# A minibinder for a Burkholderia gladioli TetR/AcrR family protein

The target is a TetR/AcrR family transcriptional regulator C-terminal domain-containing protein from Burkholderia gladioli.

Target sequence: MLRLGRAAREQLPFIRRQRRLDIARARGNRMLERIGQQVRALEVPERALWSTVQALLSYILGVSAQNAANARIAQELDVERASFLDEIAVAWSELDPETFPFTRSLANQIRTHDDREGFLAGIDLILAGIETKRAR

Starting binder: SDLVKEGLDFIEKQLNFLPSSPKGQKEMLELLEELAEIVLSDDDDDDEPAKRAKARKVRLKILRQTLKSIGEELFN

In silico complex, binder last:
């Protein structure tokens, strides 16, 4: 087996980072293509295709990032997800009712929030928009 | 007709993007089969606009299933 030279070993972290970036780009391109082909087939006008696909991609990636961040916080606090949500619900129920009437009204609902149900509910809102729009 | 060609071309392309999970793959293949049945139908009760409306409803379900599968891949 050939040994890596000193300079090659010093480049290994850069090579590994570049490979991770290439994989992420390829995954993003496949996701864009999958969604784009299907949105086009739903007769979304051509000039609205990018904004429609971008709305779906931004939503998916944003929810994924938000869920990952929340999971990281729960792990750092060494609590289960249900306990983390209960702490949020308590905090919301203690907000000033004059300033935060809407947020207080959701305190009980957040205790039973299911990430998958929430994800699909948002997807269904976007799909309802697509359903009402079609090329003439 | 363009409806049959469009439908079959669409189905063939979606086979390149099947979900990796067995459950997701089964659900997607069932929807693609449903679309194929609509576009290949010989039913004279459905004119082309009626078939296109039925196909569009299935294409919306296919998109929903695709987004669900992507979410499952990203959230795992």
């Amino acid at each position: 087996m050939l040994r890596l030279g000193r300079a090659a070993r010093e480049q290994l972290p850069f090579i590994r980072r570049q490979r991770r970036l290439d994989i992420a780009r390829a995954r993003g391109n496949r996701m864009l293509e999958r969604i784009g082909q299907q949105v086009r087939a739903l007769e979304v006008p051509e000039r609205a295709l990018w904004s429609t696909v971008q709305a779906l991609l931004s939503y998916i990636l944003g929810v994924s990032a938000q869920n990952a961040a929340n999971a990281r916080i729960a792990q750092e606090l060494d609590v289960e997800r249900a306990s983390f949500l209960d702490e949020i619900a308590v905090a919301w129920s203690e907000l000033d009712p004059e300033t935060f009437p809407f947020t207080r009204s959701l305190a009980n609902q957040i205790r039973t929030h299911d990430d998958r149900e929430g994800f699909l509910a948002g997807i269904d809102l976007i799909l309802a928009g697509i359903e009402t729009k079609r090329a003439r | 007709s363009d409806l049959v060609k469009e439908g079959l071309d669409f189905i063939e392309k979606q086979l390149n993007f099947l979900p990796s999970s067995p459950k997701g793959q089964k659900e997607m293949l069932e929807l693609l089969e449903e679309l194929a049945e609509i576009v290949l139908s010989d039913d004279d009760d459905d004119d082309e606009p009626a078939k296109r409306a039925k196909a569009r409803k299935v294409r919306l379900k296919i998109l929903r299933q695709t987004l669900k599968s992507i979410g499952e891949e990203l959230f795992n």

All structures and binding changes here are computational predictions, not experimental observations.

## Binder helices 1 and 3

What do p.Gln14Arg, p.Arg56Gln and p.Leu63Val do to the binder? Gln14, in helix 1, hydrogen-bonds to target Gln37 and Gln38. In helix 3, Arg56 bonds to the target backbone around Leu42 and Glu131, and Leu63 rests against target Gln38, Leu42 and Leu127. The predicted effect is strongly negative, so the starting design remains the current lead. No reliable complex emerges, perhaps because several anchors change at once.

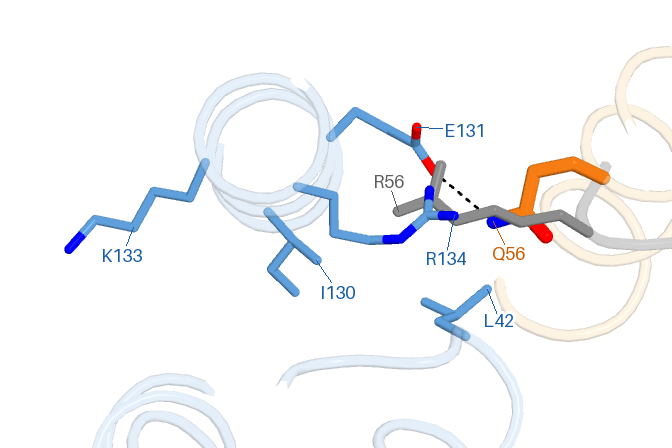
Binder p.Arg56Gln beside target Leu42, Glu131 and Arg134, with the old side chain gray, the new one orange and target residues blue. Here and below, any dashes link polar atoms that lie close in one sampled model; a bond that most other predictions lack is treated as absent in the text.

How about shrinking helix 3 residues with p.Thr66Ser and p.Leu67Ala? Thr66 touches target Arg34 and hydrogen-bonds to Gln38, while Leu67 meets target Ile35, Leu56 and Ile123. Predicted binding is improved, and this becomes the current lead. Ser66 bonds to both Arg34 and Gln38, and Ala67 sits against target Ile60 and Ile123. Smaller side chains may let the helix settle better.

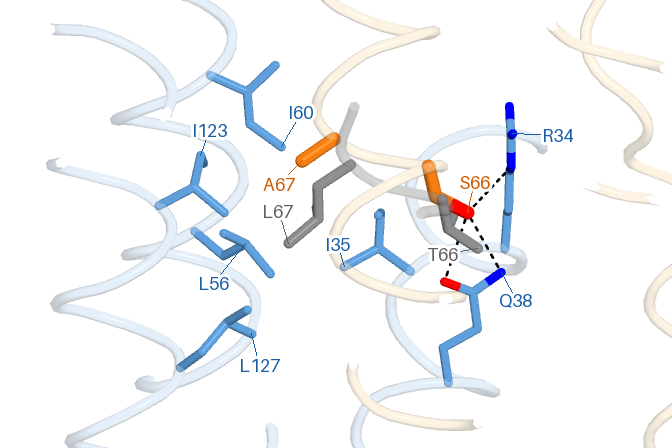
Binder p.Leu67Ala and p.Thr66Ser near target Arg34, Gln38, Ile60 and Ile123.

Can helix 3 take p.Ile62Pro and p.Glu73Leu? Ile62 leans on target Gln38, and Glu73 only grazes target Arg27. The pair is predicted to be severely damaging and is dropped. The binder has no dependable placement, plausibly because proline interrupts the helix's backbone hydrogen bonds.

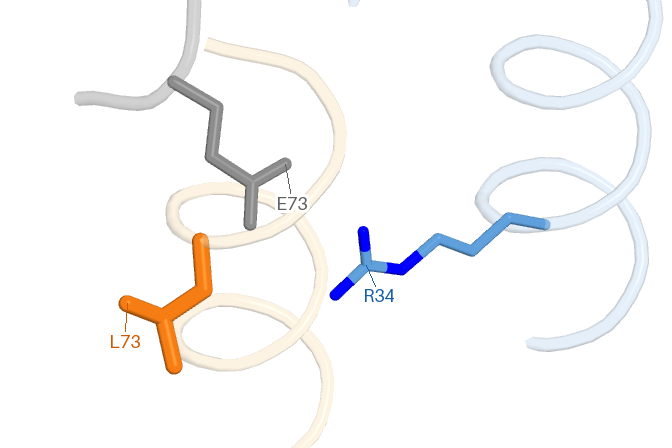
Binder p.Glu73Leu near target Arg34, overlaid on the earlier pose.

## The binder's C-terminal stretch and the end of helix 1

What follows from p.Asn16Lys and p.Phe75Met? Asn16 makes a backbone hydrogen bond with target Arg30, and Phe75 lies on target Ser64, Ala65 and Ala68. Predicted binding is essentially unchanged, and the current lead stays. Lys16 keeps the backbone bond, which probably needs no particular side chain, and Met75 covers a similar patch.

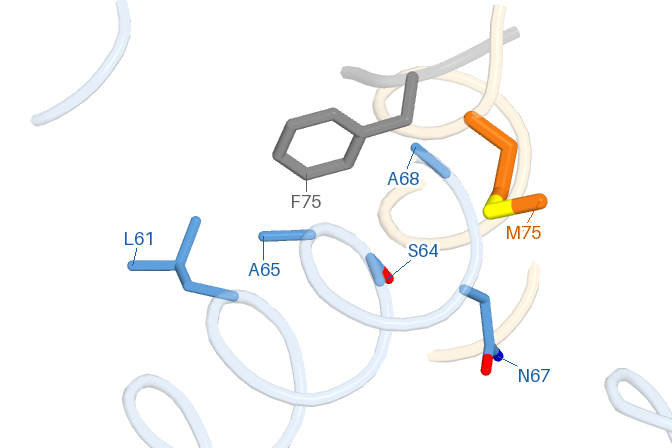
Binder p.Phe75Met beside target Ser64, Asn67 and Ala68.

Where do p.Lys13Glu, p.Ala67Gln and p.Glu73Ala take the design? Lys13 touches target Gln37, Ala67 faces target Ile60 and Ile123, and Glu73 is peripheral. This combination is expected to hurt and is not kept. Gln67 reaches target Leu56, but binder Ser66 and Ser69 lose hydrogen bonds to target Arg34. A longer, polar side chain may fit poorly among these hydrocarbon groups.

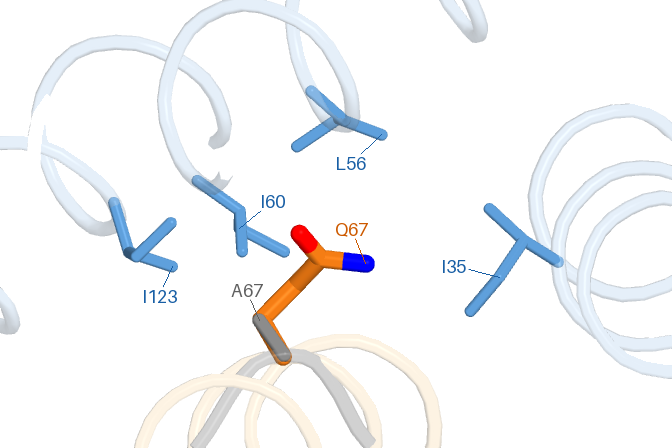
Binder p.Ala67Gln among target Ile35, Leu56, Ile60 and Ile123.

What happens with p.Ile70Tyr, p.Gly71Tyr and p.Glu72Asp? Ile70 contacts target Met31, Arg34, Ile35 and Ile60; Gly71 hardly reaches target Ile60 and Ser64; Glu72 forms a salt bridge with target Arg116. The set is predicted to be advantageous and becomes the current lead. Tyr70 keeps most of the old contacts and Asp72 keeps the bridge. Tyr71 lies against target Arg116 and Phe119 and hydrogen-bonds to Asn67. Filling the space beside glycine is a plausible benefit, though the replacements cannot be separated.

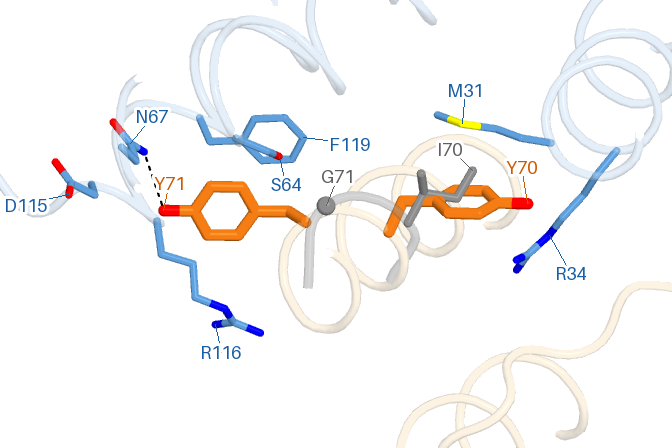
Binder p.Ile70Tyr and p.Gly71Tyr with target Met31, Arg34, Asn67, Arg116 and Phe119.

## The loop after helix 1 and the tip of helix 3

Do p.Lys13Asn, p.Phe17Met and p.Leu74Ala matter? Lys13 meets target Gln37, loop residue Phe17 covers target Arg30, Glu33 and Arg34, and Leu74 skims target Ile60, Leu61 and Ser64. They are predicted to be tolerated, without displacing the current lead. Asn13 loosens its contact, Met17 still covers Glu33 and Arg34, and Ala74 touches Ser64. The loop apparently manages without a ring.

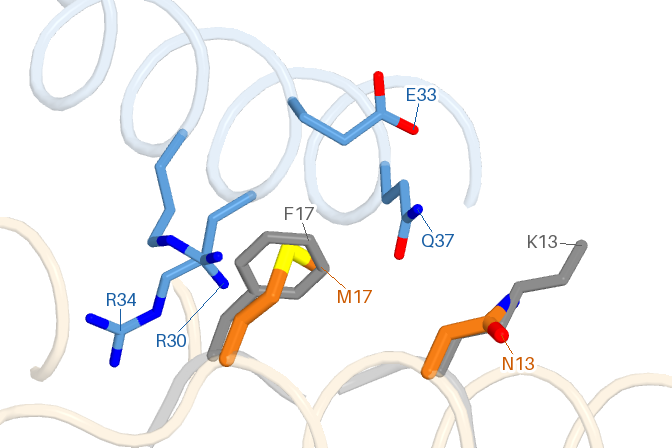
Binder p.Phe17Met and p.Lys13Asn beside target Arg30, Glu33, Arg34 and Gln37.

What about p.Phe17Leu, p.Tyr71Phe and p.Phe75His? These alter the rings lying on target Arg30, Glu33 and Arg34, on Arg116 and Phe119, and on Ser64, Ala65 and Ala68, respectively. The predicted effect is neutral, so the current lead holds. Leu17 preserves the loop's contacts and His75 stays by Ser64. Phe71 loses the bond to target Asn67 but meets Val63, Ser64 and Phe119, suggesting that the hydroxyl is dispensable.

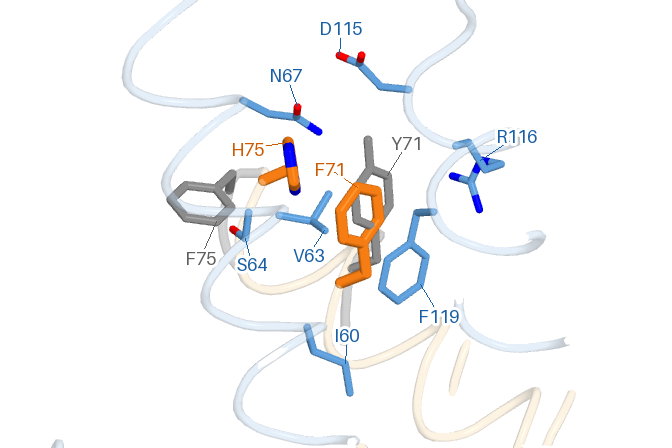
Binder p.Tyr71Phe and p.Phe75His near target Val63, Ser64, Asn67 and Phe119.

How do the larger rings of p.Phe17Trp and p.Met28Phe fare? Phe17 spans target Arg30, Glu33 and Arg34, while Met28, in helix 2, brushes target Arg34 and Gln38. Predicted binding is reduced, and neither is retained. Trp17 gains a hydrogen bond to target Gln37 but loses the backbone bond to Arg34, and binder Pro19 slips off Arg34. Phe28 stays marginal. Extra bulk may shift the loop.

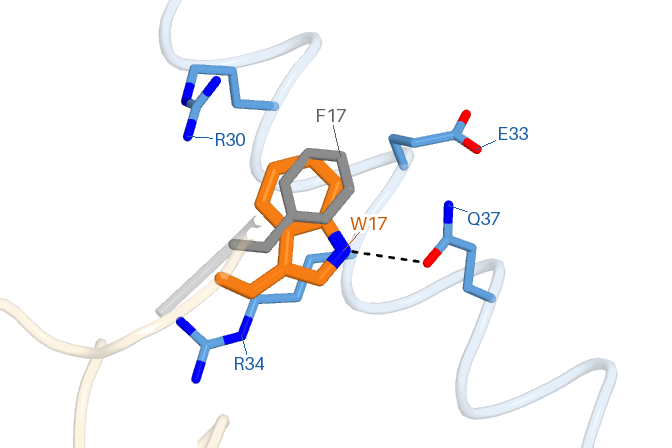
Binder p.Phe17Trp against target Arg30, Glu33, Arg34 and Gln37.

What comes of p.Gln14Leu with p.Phe75Asn? Gln14 hydrogen-bonds to target Gln37 and Gln38, and Phe75 covers target Ser64, Ala65 and Ala68. This round is predicted to impair binding sharply and is set aside. Leu14 still touches Gln38 but cannot make the side-chain bonds, while Asn75 bonds to Ser64 and covers less surface. Either loss could contribute.

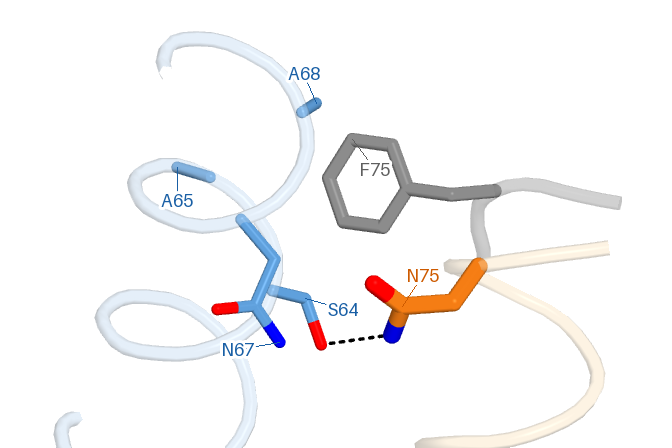
Binder p.Phe75Asn near target Ser64, Ala65, Asn67 and Ala68.

## Helix 3 against target Leu42 and Leu127

How does the binder respond to p.Lys13Glu, p.Pro19Glu and p.Leu63Met? Lys13 touches target Gln37, Pro19 touches target Arg34, and Leu63 nestles among target Ile35, Gln38, Leu42, Leu56 and Leu127. The predicted effect is negative, leaving the current lead in place. Glu13 keeps its contact, Met63 trades Ile35 for Val39, and Glu19 finds no stable partner. Binder Phe17 also loses its backbone bond to Arg34, so a loosened loop may be partly responsible.

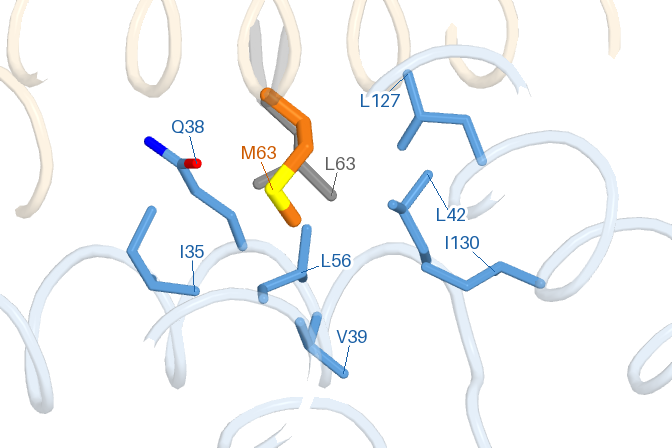
Binder p.Leu63Met among target Ile35, Val39, Leu42, Leu56 and Leu127.

And p.Leu63Arg with p.Leu74Tyr? Leu63 fills that same largely hydrophobic pocket, while Leu74 has only a glancing contact near target Ser64. They are expected to hurt badly and are discarded. Arg63 hydrogen-bonds to target Gln38 but leaves Ile35, Leu42 and Leu56, and Tyr74 makes no lasting contact. A charge probably suits this pocket poorly.

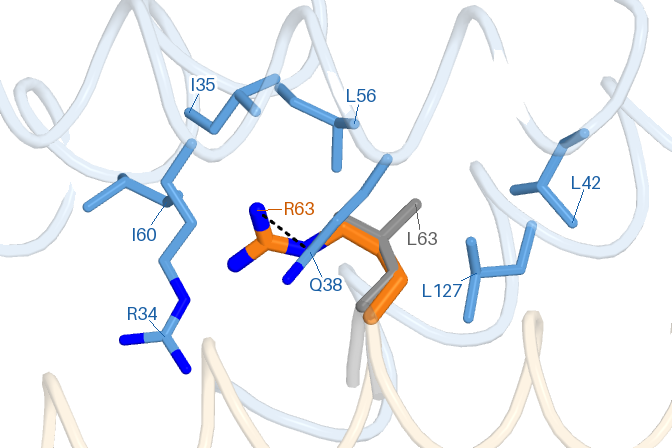
Binder p.Leu63Arg with target Ile35, Gln38, Leu42, Leu56 and Leu127.

What do p.Arg56Gly, p.Leu60Pro and p.Tyr70Trp bring? Arg56 forms salt bridges with target Glu43 and Glu131, Leu60 contacts target Leu42 and Glu131, and Tyr70 rests on target Met31, Arg34 and Ile35. Predicted binding is greatly reduced, so the current lead stands. No credible bound arrangement remains. Glycine removes the charged anchor, and both it and proline are likely to destabilize the helix.

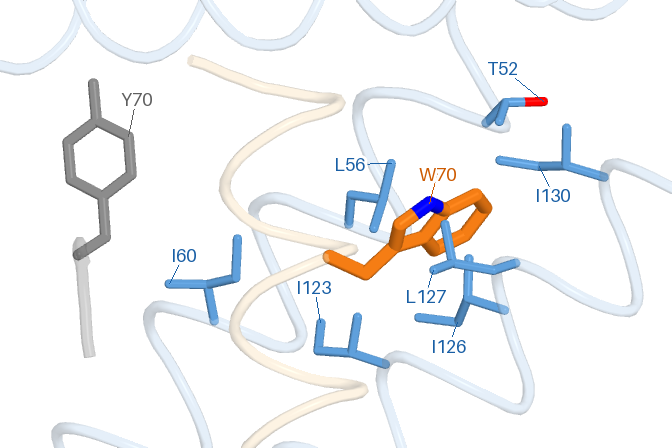
Binder p.Tyr70Trp overlaid on the earlier pose, with target Leu56, Ile60, Ile123 and Leu127.

## The flanks and center of helix 3

Do p.Arg59Tyr and p.Leu74Asp shift the balance? Arg59 lies along target Ala41 and Leu42, and Leu74 scarcely meets the surface around target Ser64. Predicted binding is about the same, and the pair is not adopted. Tyr59 covers the same residues, its ring presumably standing in for arginine's hydrocarbon stem, while Asp74 has no steady partner.

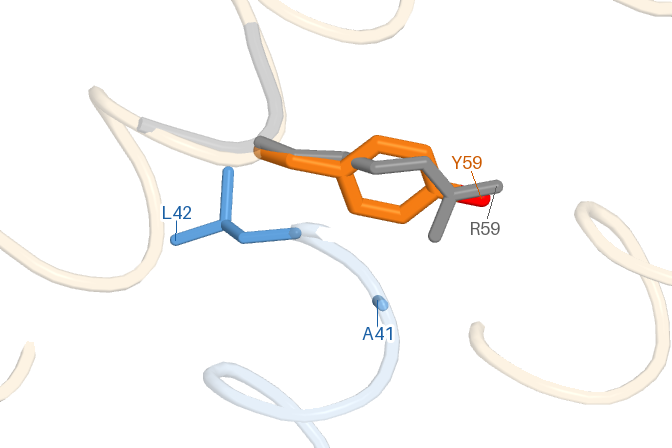
Binder p.Arg59Tyr beside target Ala41 and Leu42.

What is the result of p.Leu60Gln, p.Arg64Ile and p.Leu74Met? Leu60 touches target Leu42 and Glu131, Arg64 contacts target Leu120 and Leu127 and pairs with Asp124, and Leu74 sits loosely by target Ser64. The trio is predicted to be tolerated, with no change of current lead. Ile64 forfeits the salt bridge, but Gln60 hydrogen-bonds to Glu131 and Met74 reaches target Ser64, Ala65 and Arg72. Gains and losses may cancel.

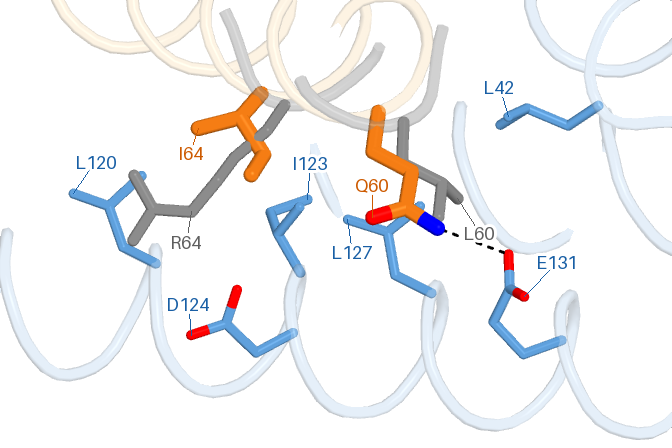
Binder p.Arg64Ile and p.Leu60Gln near target Leu42, Asp124, Leu127 and Glu131.

How do p.Arg59Tyr, p.Ser69Asp and p.Leu74Ala behave together? Arg59 rests on target Ala41 and Leu42, Ser69 has no consistent contact, and Leu74 grazes the target near Ser64. They are predicted to improve binding, giving a new current lead. Tyr59 keeps the old contacts, Ala74 touches Ser64, and Asp69 forms a salt bridge with target Arg34. Tyr59 and Ala74 each appeared in neutral rounds, so the bridge is a likely contributor, though Asp69 is never tested alone.

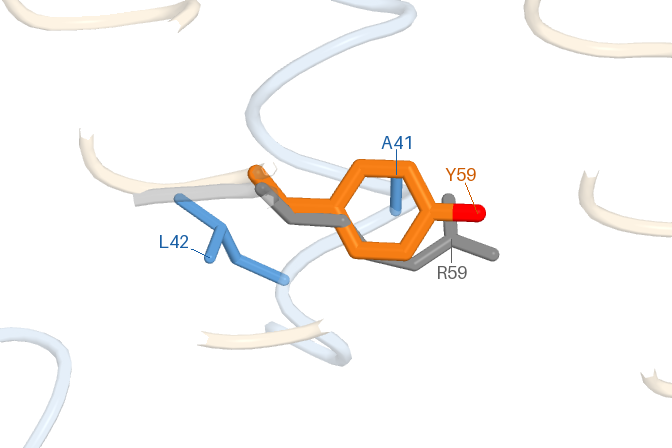
Binder p.Arg59Tyr next to target Ala41 and Leu42.

What of p.Phe17Tyr, p.Ile62Thr and p.Ala67Glu? Phe17 covers target Arg30, Glu33 and Arg34, Ile62 touches target Gln38, and Ala67 faces target Ile60, Phe119 and Ile123. The set is predicted to be highly damaging and is rejected. The complex cannot be placed with confidence, possibly because glutamate brings a charge to a tight hydrophobic spot.

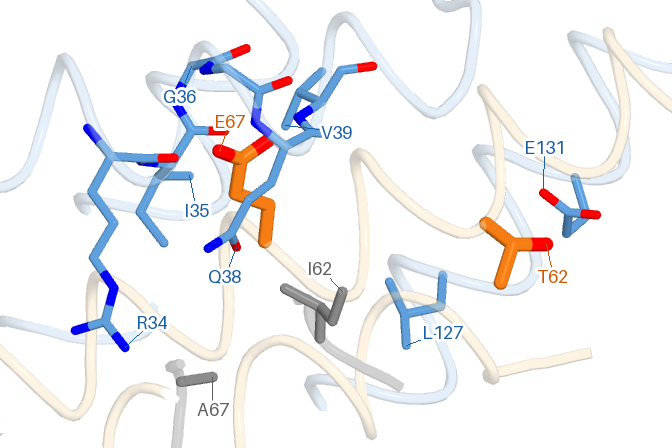
Binder p.Ala67Glu and p.Ile62Thr overlaid on the earlier pose, with target Arg34, Ile35, Gln38 and Leu127.

## What this target wants

The best design carries p.Arg59Tyr, p.Thr66Ser, p.Leu67Ala, p.Ser69Asp, p.Ile70Tyr, p.Gly71Tyr, p.Glu72Asp and p.Leu74Ala. Its predicted binding is greatly improved over the start, with a confidently modelled interface.

Final binder: SDLVKEGLDFIEKQLNFLPSSPKGQKEMLELLEELAEIVLSDDDDDDEPAKRAKARKVYLKILRQSAKDYYDEAFN

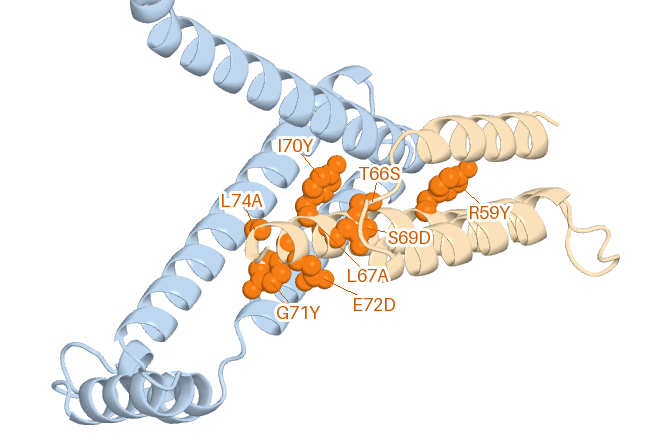
The final complex, with the target pale blue, the binder pale orange and side chains that differ from the start as orange spheres.

The predictions favor an intact helix 3 with a nonpolar center: binder Leu63 against target Ile35, Leu56 and Leu127, a small Ala67 beside Ser66, and aromatic rings at 70 and 71. Around this, they favor binder Arg56 by target Glu43 and Glu131, and acidic residues at 69 and 72 facing target Arg34 and Arg116. Elsewhere, the preferred designs keep binder Gln14 bonded to target Gln37 and Gln38, with Phe, Leu or Met at 17. Binder positions 16, 59 and 74 appear more permissive.

The predictions disfavor proline in helix 3, charged or long polar side chains at binder positions 63 and 67, larger rings at 17, and giving up Gln14 or Arg56. Since every round combines replacements, these position-by-position preferences remain inferences.